The target was an adenylate cyclase, or possibly one domain of it. Its site was a mostly helical surface, with a hydrophobic patch bordered by acidic and basic side chains.

Target sequence: MTEATFMSFVPKAKCAKLRALLEAEPAETFRWRERRTFTGSEFYLTGPSSLVREAHEGIAVWLMRDERF

Starting minibinder, 87 residues: MSEEEEEAIDYLIAQLRNIIEPLLRFVDSPLLRELVENAEGIDDLIFIFKAVFRRMRRQGNPEGVRLARKMFREFLRALEEVEEELQ

Here is the predicted structure of the unmutated complex.
Amino acid sequence: MTEATFMSFVPKAKCAKLRALLEAEPAETFRWRERRTFTGSEFYLTGPSSLVREAHEGIAVWLMRDERF
Amino acid sequence: MSEEEEEAIDYLIAQLRNIIEPLLRFVDSPLLRELVENAEGIDDLIFIFKAVFRRMRRQGNPEGVRLARKMFREFLRALEEVEEELQ
């Protein structure tokens, strides 16, 4: 089993929602942590490579679909 | 795109949502549930279906996998109906 870490940058407005979603994910799927910046947060996901890559891609899709200006 | 084609796409989107929703009970993933809620097209929903399917296989859940296959066959029938209607 290969472990990997992927980082997603999430704008400040969406950080609270993603944090809540990740806190509720089953603990055995992957680990995560958040590093706050001025404009948003860096979310680091660590775990089995295929699962973390899938989650990383899902977050990217989520960010693009819920984008409002 | 014609009005008829738009209605067909909306119908297929609804069918995919109806297929994925029961499967979410096997996966217990708020992230995947959120993706379903924000999905805007068939491609988004196909990505989500694949993700749910892979998680059920990883969990060793043969009942969930069997149900997923059954539900997807129903979607293929809906797709065939739409193709006939648009032809």
């Amino acid at each position: 089993m290969t472990e990997a870490t992927f980082m997603s940058f999430v704008p400040k407005a969406k950080c609270a929602k993603l944090r809540a979603l990740l806190e509720a994910e089953p603990a055995e799927t992957f680990r995560w942590r958040e590093r706050r910046t001025f404009t948003g947060s860096e979310f680091y996901l660590t775990g089995p490579s295929s699962l973390v890559r899938e989650a990383h891609e899902g977050i990217a899709v989520w960010l693009m679909r819920d984008e409002r200006f | 795109m014609s009005e008829e084609e738009e209605e067909a796409i909306d119908y297929l989107i609804a069918q995919l949502r109806n297929i994925i929703e029961p499967l979410l009970r096997f996966v217990d993933s708020p992230l995947l549930r959120e993706l379903v809620e924000n999905a805007e097209g068939i491609d988004d929903l196909i990505f989500i279906f694949k993700a749910v399917f892979r998680r059920m296989r990883r969990q060793g859940n043969p009942e969930g996998v069997r149900l997923a296959r059954k539900m997807f066959r129903e979607f293929l029938r809906a797709l065939e109906e739409v193709e006939e209607e648009l032809q």

All structures here, and every gain, loss or tie in binding, were computed rather than measured.

At the start, the binder's second helix lay against target Leu21, Gly58 and Trp62, while its third helix made salt bridges to target Glu25, Glu54 and Arg65. Each candidate was built on the incumbent, the best design up to that point.

The first candidate was Asn38→Ala, in the second helix, where the asparagine grazed target Trp62 and Arg65. Carrying this edit, the binder formed a stronger predicted interaction than the starting design, and it became the incumbent. Alanine brushed the same residues and target Asp66. Perhaps it helped to shed a polar amide that had no good partner.

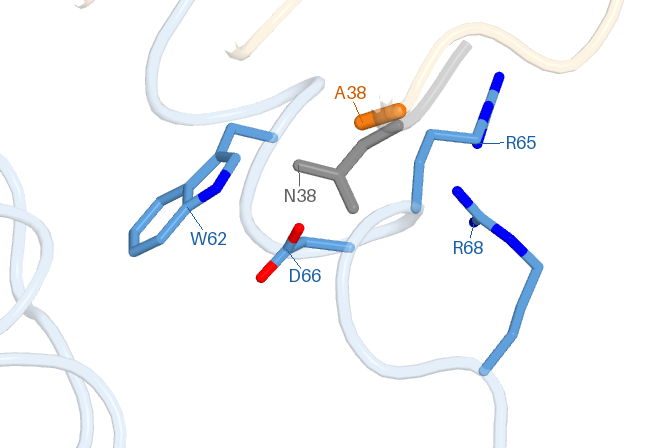
Asn38→Ala, with the old side chain gray, the new one orange, and target Trp62, Arg65, Asp66 and Arg68 blue. Only one of the repeated predictions is pictured each time, with dashes for its possible hydrogen bonds; the text counts only contacts that most of the models share.

Ala51→Asn changed a third-helix residue that rested against target Glu54. With this variant, binding was expected to fall far below the incumbent's. No reliable bound arrangement emerged, but a larger, polar side chain may not have fitted where the helices approached closely.

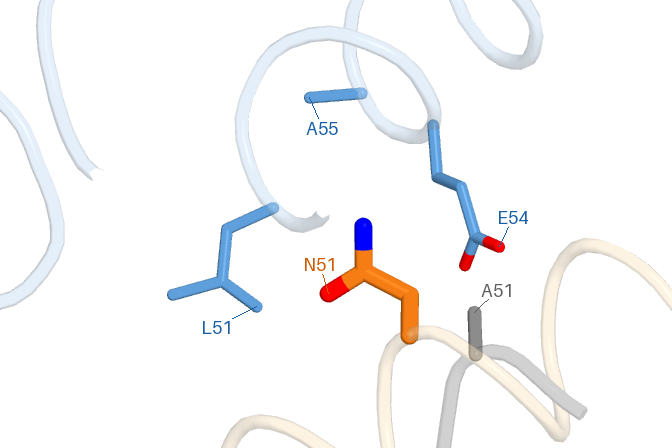
Ala51→Asn beside target Leu51, Glu54 and Ala55.

Phe47→Leu + Arg54→Glu altered the same helix, where the ring lay on target Glu54, Glu57 and Gly58 and the arginine paired with target Glu54. One would have expected this variant to bind far more weakly than the incumbent. Its placement was uncertain. Facing one carboxylate with another was a plausible cause, though the lost ring could also have mattered.

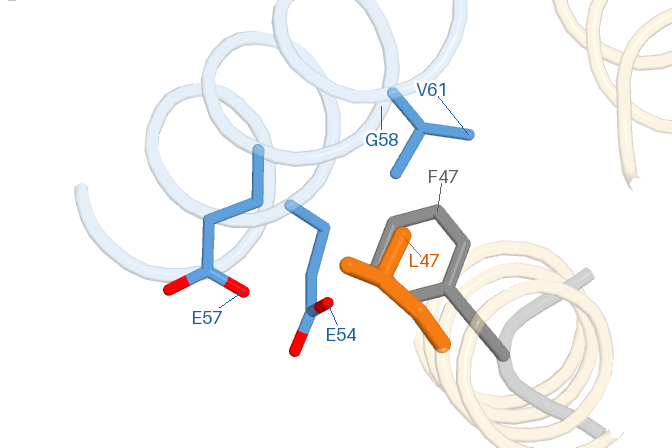
Phe47→Leu with target Glu54, Glu57, Gly58 and Val61.

Next came Glu34→Arg + Leu35→Ser + Ala51→Gly. The glutamate had bridged to target Lys17 and touched Leu21 and Trp62, close to the like-charged Asp66. The leucine had covered target Gly58 and Trp62, and the alanine had met target Glu54. Had the binder taken on these edits, the predicted result would have been a large loss of binding. With no dependable complex to inspect, charge reversal, lost hydrophobic packing and a helix loosened by glycine all remained suspects.

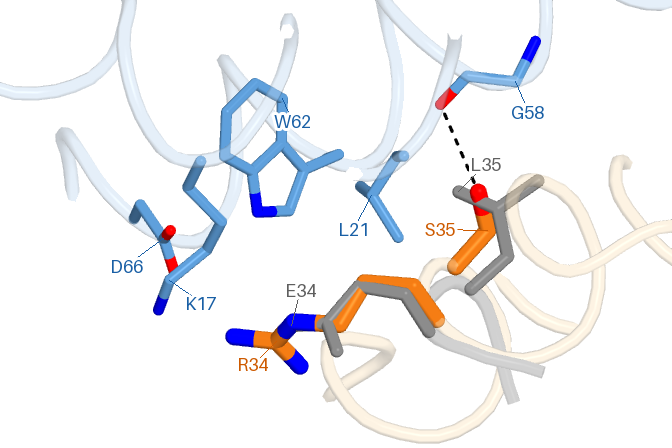
Glu34→Arg + Leu35→Ser near target Lys17, Leu21, Gly58, Trp62 and Asp66.

Phe47→Ile replaced only the ring lying over target Glu54, Glu57 and Gly58. As a result, much of the computed affinity was lost, and the incumbent stood. The binder found no convincing position, suggesting that in this background a shorter, β-branched side chain could not stand in for phenylalanine.

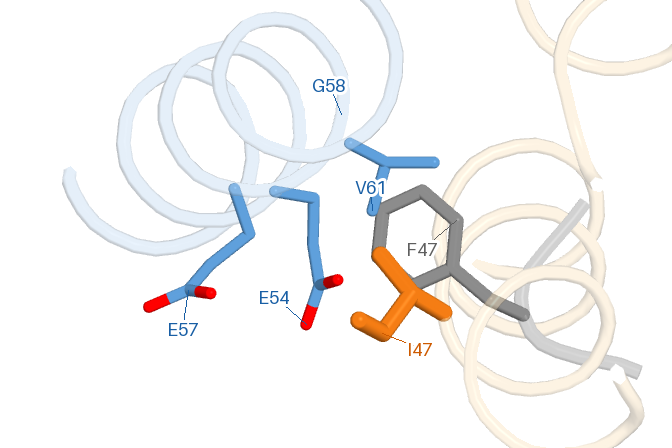
Phe47→Ile beside target Glu54, Glu57, Gly58 and Val61.

Leu35→Phe enlarged the second-helix residue on target Gly58 and Trp62. In terms of predicted binding, it was an improvement, and it was kept. The ring retained those neighbours and reached target Ile59. Binder Leu31 shifted its packing from target Glu25 to Leu21, while binder Ala51 eased off target Glu54. A glycine leaves a hollow on a helix surface, and the ring probably filled this one better than leucine had.

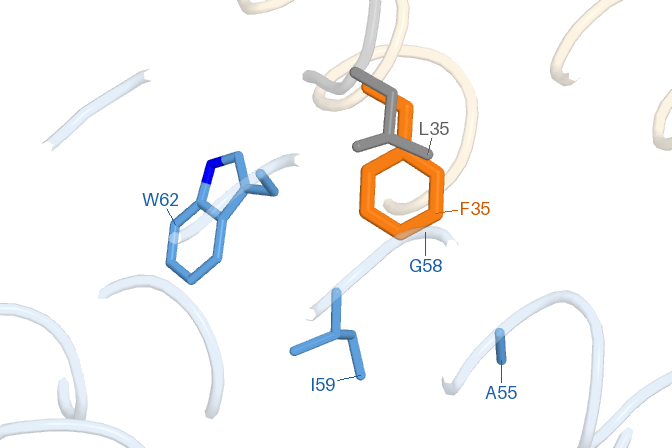
Leu35→Phe among target Ala55, Gly58, Ile59 and Trp62.

Lys50→Arg + Arg58→His + Ala78→Ile followed. In the third helix, the lysine had only skimmed target Glu54, and the arginine had leaned on target Pro48 and Leu51. The fourth-helix alanine had no lasting contact. Carrying all three, the binder formed a stronger modelled interaction and became the incumbent. Arg50 made salt bridges to target Glu54 and Glu57, His58 preserved the old packing, and Ile78 stayed off the interface. Binder Arg55 also reached target Thr29. A guanidinium spanning neighbouring carboxylates was the likeliest explanation, although no candidate isolated it.

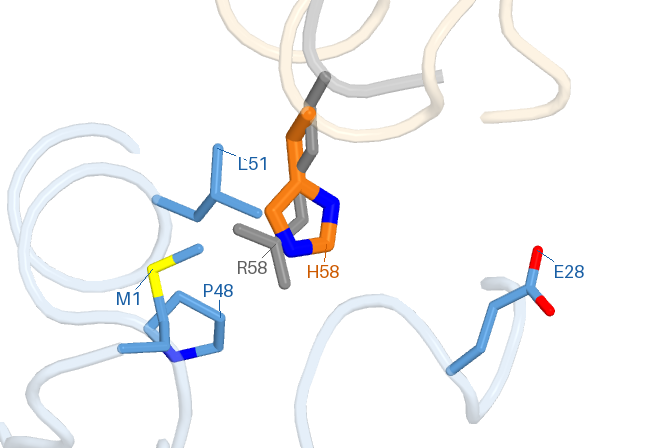
Arg58→His with target Met1, Glu28, Pro48 and Leu51.

Arg54→Ala shortened a side chain that ran along target Ser50 and Leu51 and bridged to target Glu54. Binding was expected to decrease relative to the incumbent, which stayed. Alanine hardly reached target Leu51 and Glu54. Binder His58 picked up target Met1, and binder Glu34 came near the like charge of target Glu67. The missing bridge and packing presumably cost something in this setting.

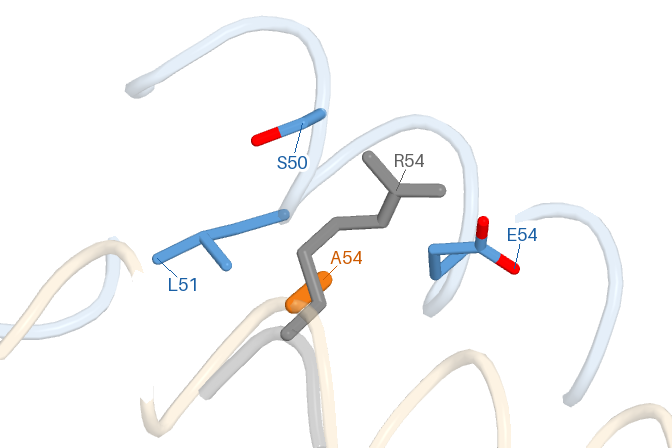
Arg54→Ala opposite target Ser50, Leu51 and Glu54.

Phe47→Ile + Arg54→Ala removed both the ring over target Glu54, Glu57 and Gly58 and that same bridging arginine. From the modelling, one would have expected tighter binding than the incumbent's, and both edits were carried forward. Ile47 settled on target Glu57 and Val61, while Ala54 made only glancing contacts. Binder Glu34 traded target Lys17 for Arg65, and binder Leu31 and Ala38 gained packing on target Glu25 and Trp62, respectively. Binder Pro30 drew back from target Glu25, as did binder Glu40 from target Arg65.

Each edit had fared worse alone, so together they may have let the helices seat differently. Isoleucine had been tried alone only on an older incumbent, however, so the intervening edits could also have helped accommodate it.

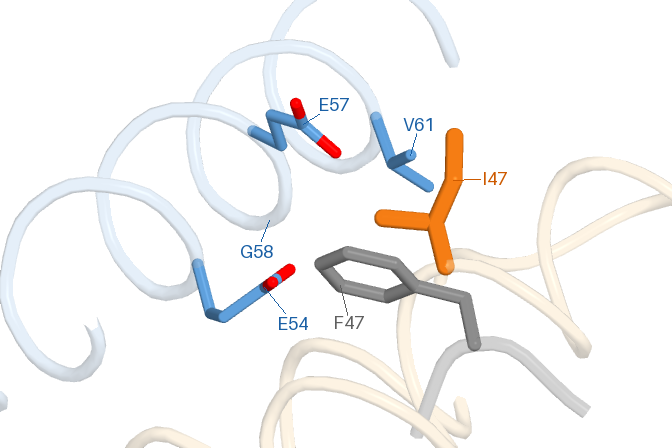
Phe47→Ile with target Glu54, Glu57, Gly58 and Val61.

Asp28→Asn + Pro30→Glu + Glu40→Ser changed both ends of the second helix. The loop aspartate had no regular partner, the proline grazed target Leu21, Ala24 and Glu25, and the loop glutamate lay against target Arg68. Taking on these edits brought a predicted improvement in binding and a new incumbent. Asn28 remained free of the target and Glu30 peripheral, but Ser40 hydrogen-bonded to target Arg68. That bond may have contributed, though the three effects could not be separated.

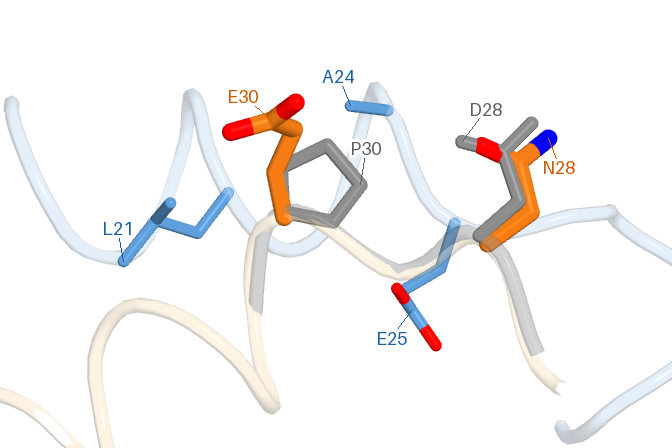
Pro30→Glu + Asp28→Asn near target Leu21, Ala24 and Glu25.

Ser40→Gly replaced the loop residue bonded to target Arg68. As a result, predicted affinity dropped steeply, and serine stayed. No trustworthy complex was obtained. Glycine may have given up the hydrogen bond and made the link between the binding helices too flexible.

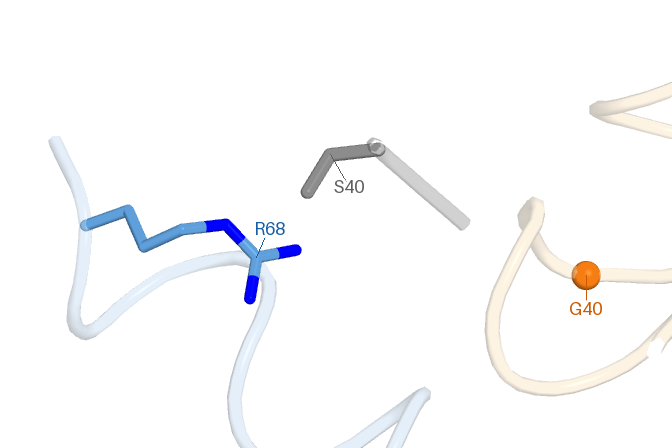
Ser40→Gly, superimposed on the incumbent's pose, with target Arg68.

Ser40→Gly + Asn61→Ala + Glu83→Leu combined that edit opposite target Arg68 with changes at loop and fourth-helix positions lacking steady contacts. In terms of computed binding, this was a long step backward from the incumbent. The binder could not be placed reliably, and the glycine alone could have accounted for that.

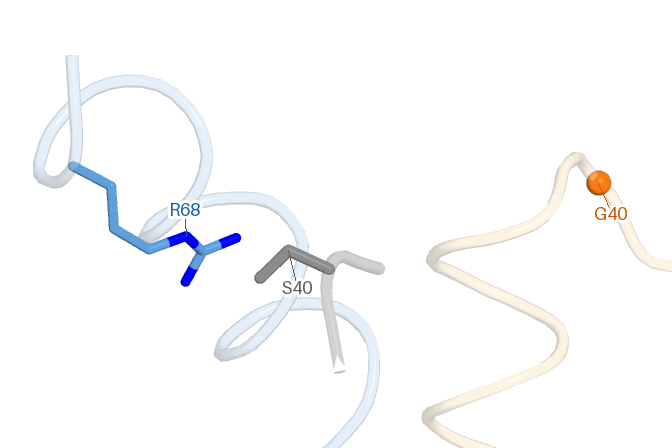
Ser40→Gly near target Arg68, with the variant overlaid on the incumbent's pose.

Glu34→Ala trimmed a second-helix residue that touched target Leu21 and Trp62 and paired with target Arg65. Carrying it, the binder formed a predicted interaction that about matched the incumbent's, and glutamate was retained. Alanine kept only the contact with target Leu21. The salt bridge may have earned little more than it cost in desolvation.

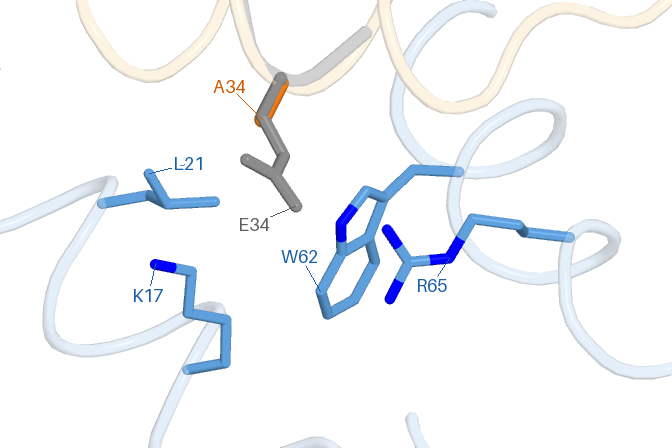
Glu34→Ala among target Lys17, Leu21, Trp62 and Arg65.

Ser29→Gly altered the loop before the second helix, where serine hydrogen-bonded to target Glu25. Once this edit was made, binding was expected to decrease, so the incumbent held. Glycine merely brushed target Glu25, and new packing of binder Ala54 on target Ser50 apparently did not make up for the lost bond.

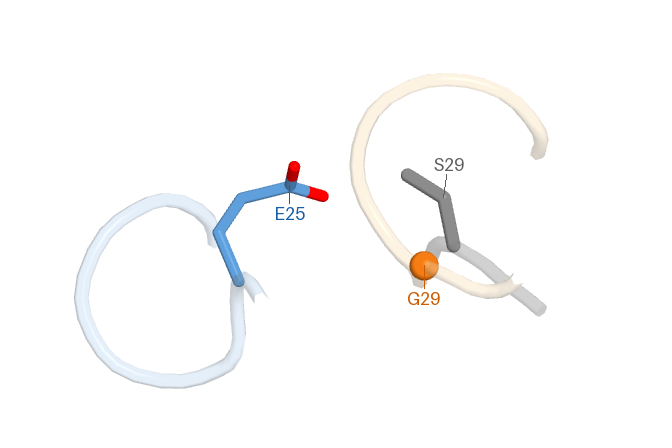
Ser29→Gly beside target Glu25.

Arg25→Glu + Ser40→Gly reversed a first-helix charge with no stable target contact and replaced the partner of target Arg68. One would have expected far weaker binding than the incumbent's. The bound arrangement was unresolved, as with every Gly40 variant, so little could be learned about the charge reversal.

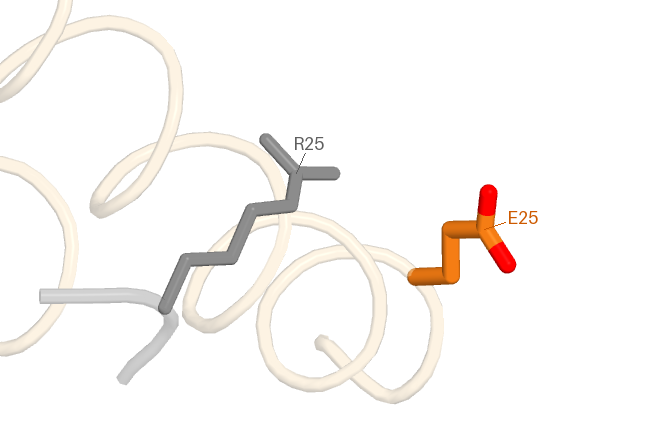
Arg25→Glu, overlaid on the incumbent's pose, with no target residue close enough to draw.

Met56→Ile changed a third-helix residue that made no sustained contact with the target. In terms of predicted binding, it was neither a clear gain nor a loss, and methionine stayed. Isoleucine was likewise off the interface, which probably explained the tie.

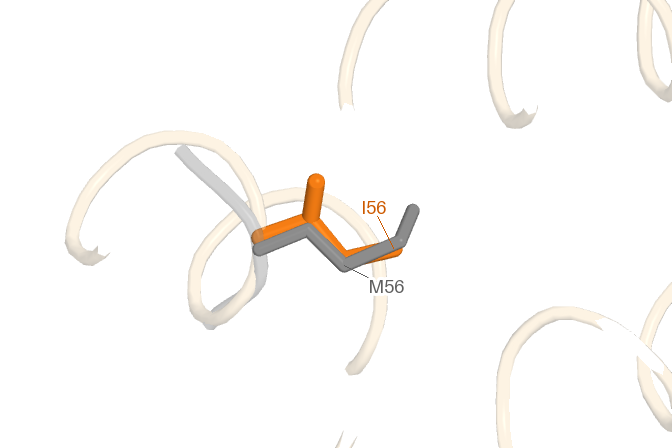
Met56→Ile, with no target residue near enough to show.

The best design, predicted to bind far better than the start, carried Asp28→Asn + Pro30→Glu + Leu35→Phe + Asn38→Ala + Glu40→Ser + Phe47→Ile + Lys50→Arg + Arg54→Ala + Arg58→His + Ala78→Ile.

Its sequence: MSEEEEEAIDYLIAQLRNIIEPLLRFVNSELLREFVEAASGIDDLIIIFRAVFARMRHQGNPEGVRLARKMFREFLRILEEVEEELQ

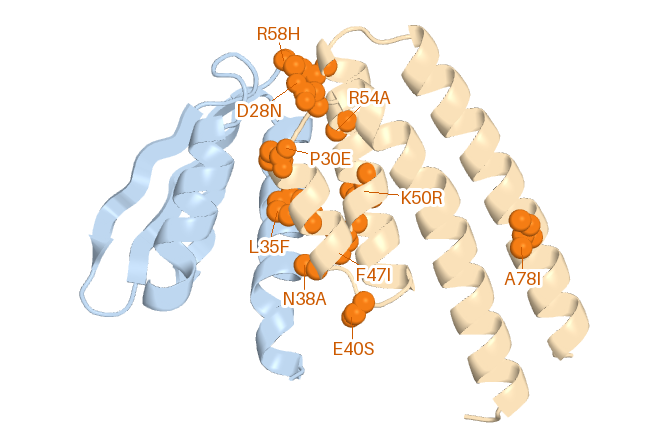
The final complex, with the target pale blue, the binder pale orange, and side chains differing from the start as orange spheres.

The predictions favored a binder that covered the target's hydrophobic patch closely: an aromatic ring at binder position 35 over target Gly58, Ile59 and Trp62, leucine at 31 against target Leu21, and small alanines at 38 and 51. Around the patch, the preferred design matched charges, with binder Arg50 facing target Glu54 and Glu57, binder Arg55 facing target Glu25, and binder Asp44 facing target Arg68. Loop serines at 29 and 40 supplied hydrogen bonds to target Glu25 and Arg68, whereas the salt bridge from binder Glu34 appeared dispensable.

The predictions disfavored glycine in place of either serine, and asparagine at binder position 51. Binder positions 47 and 54 were best chosen together, since isoleucine and alanine were favored as a pair, although each had lowered predicted binding when tried alone.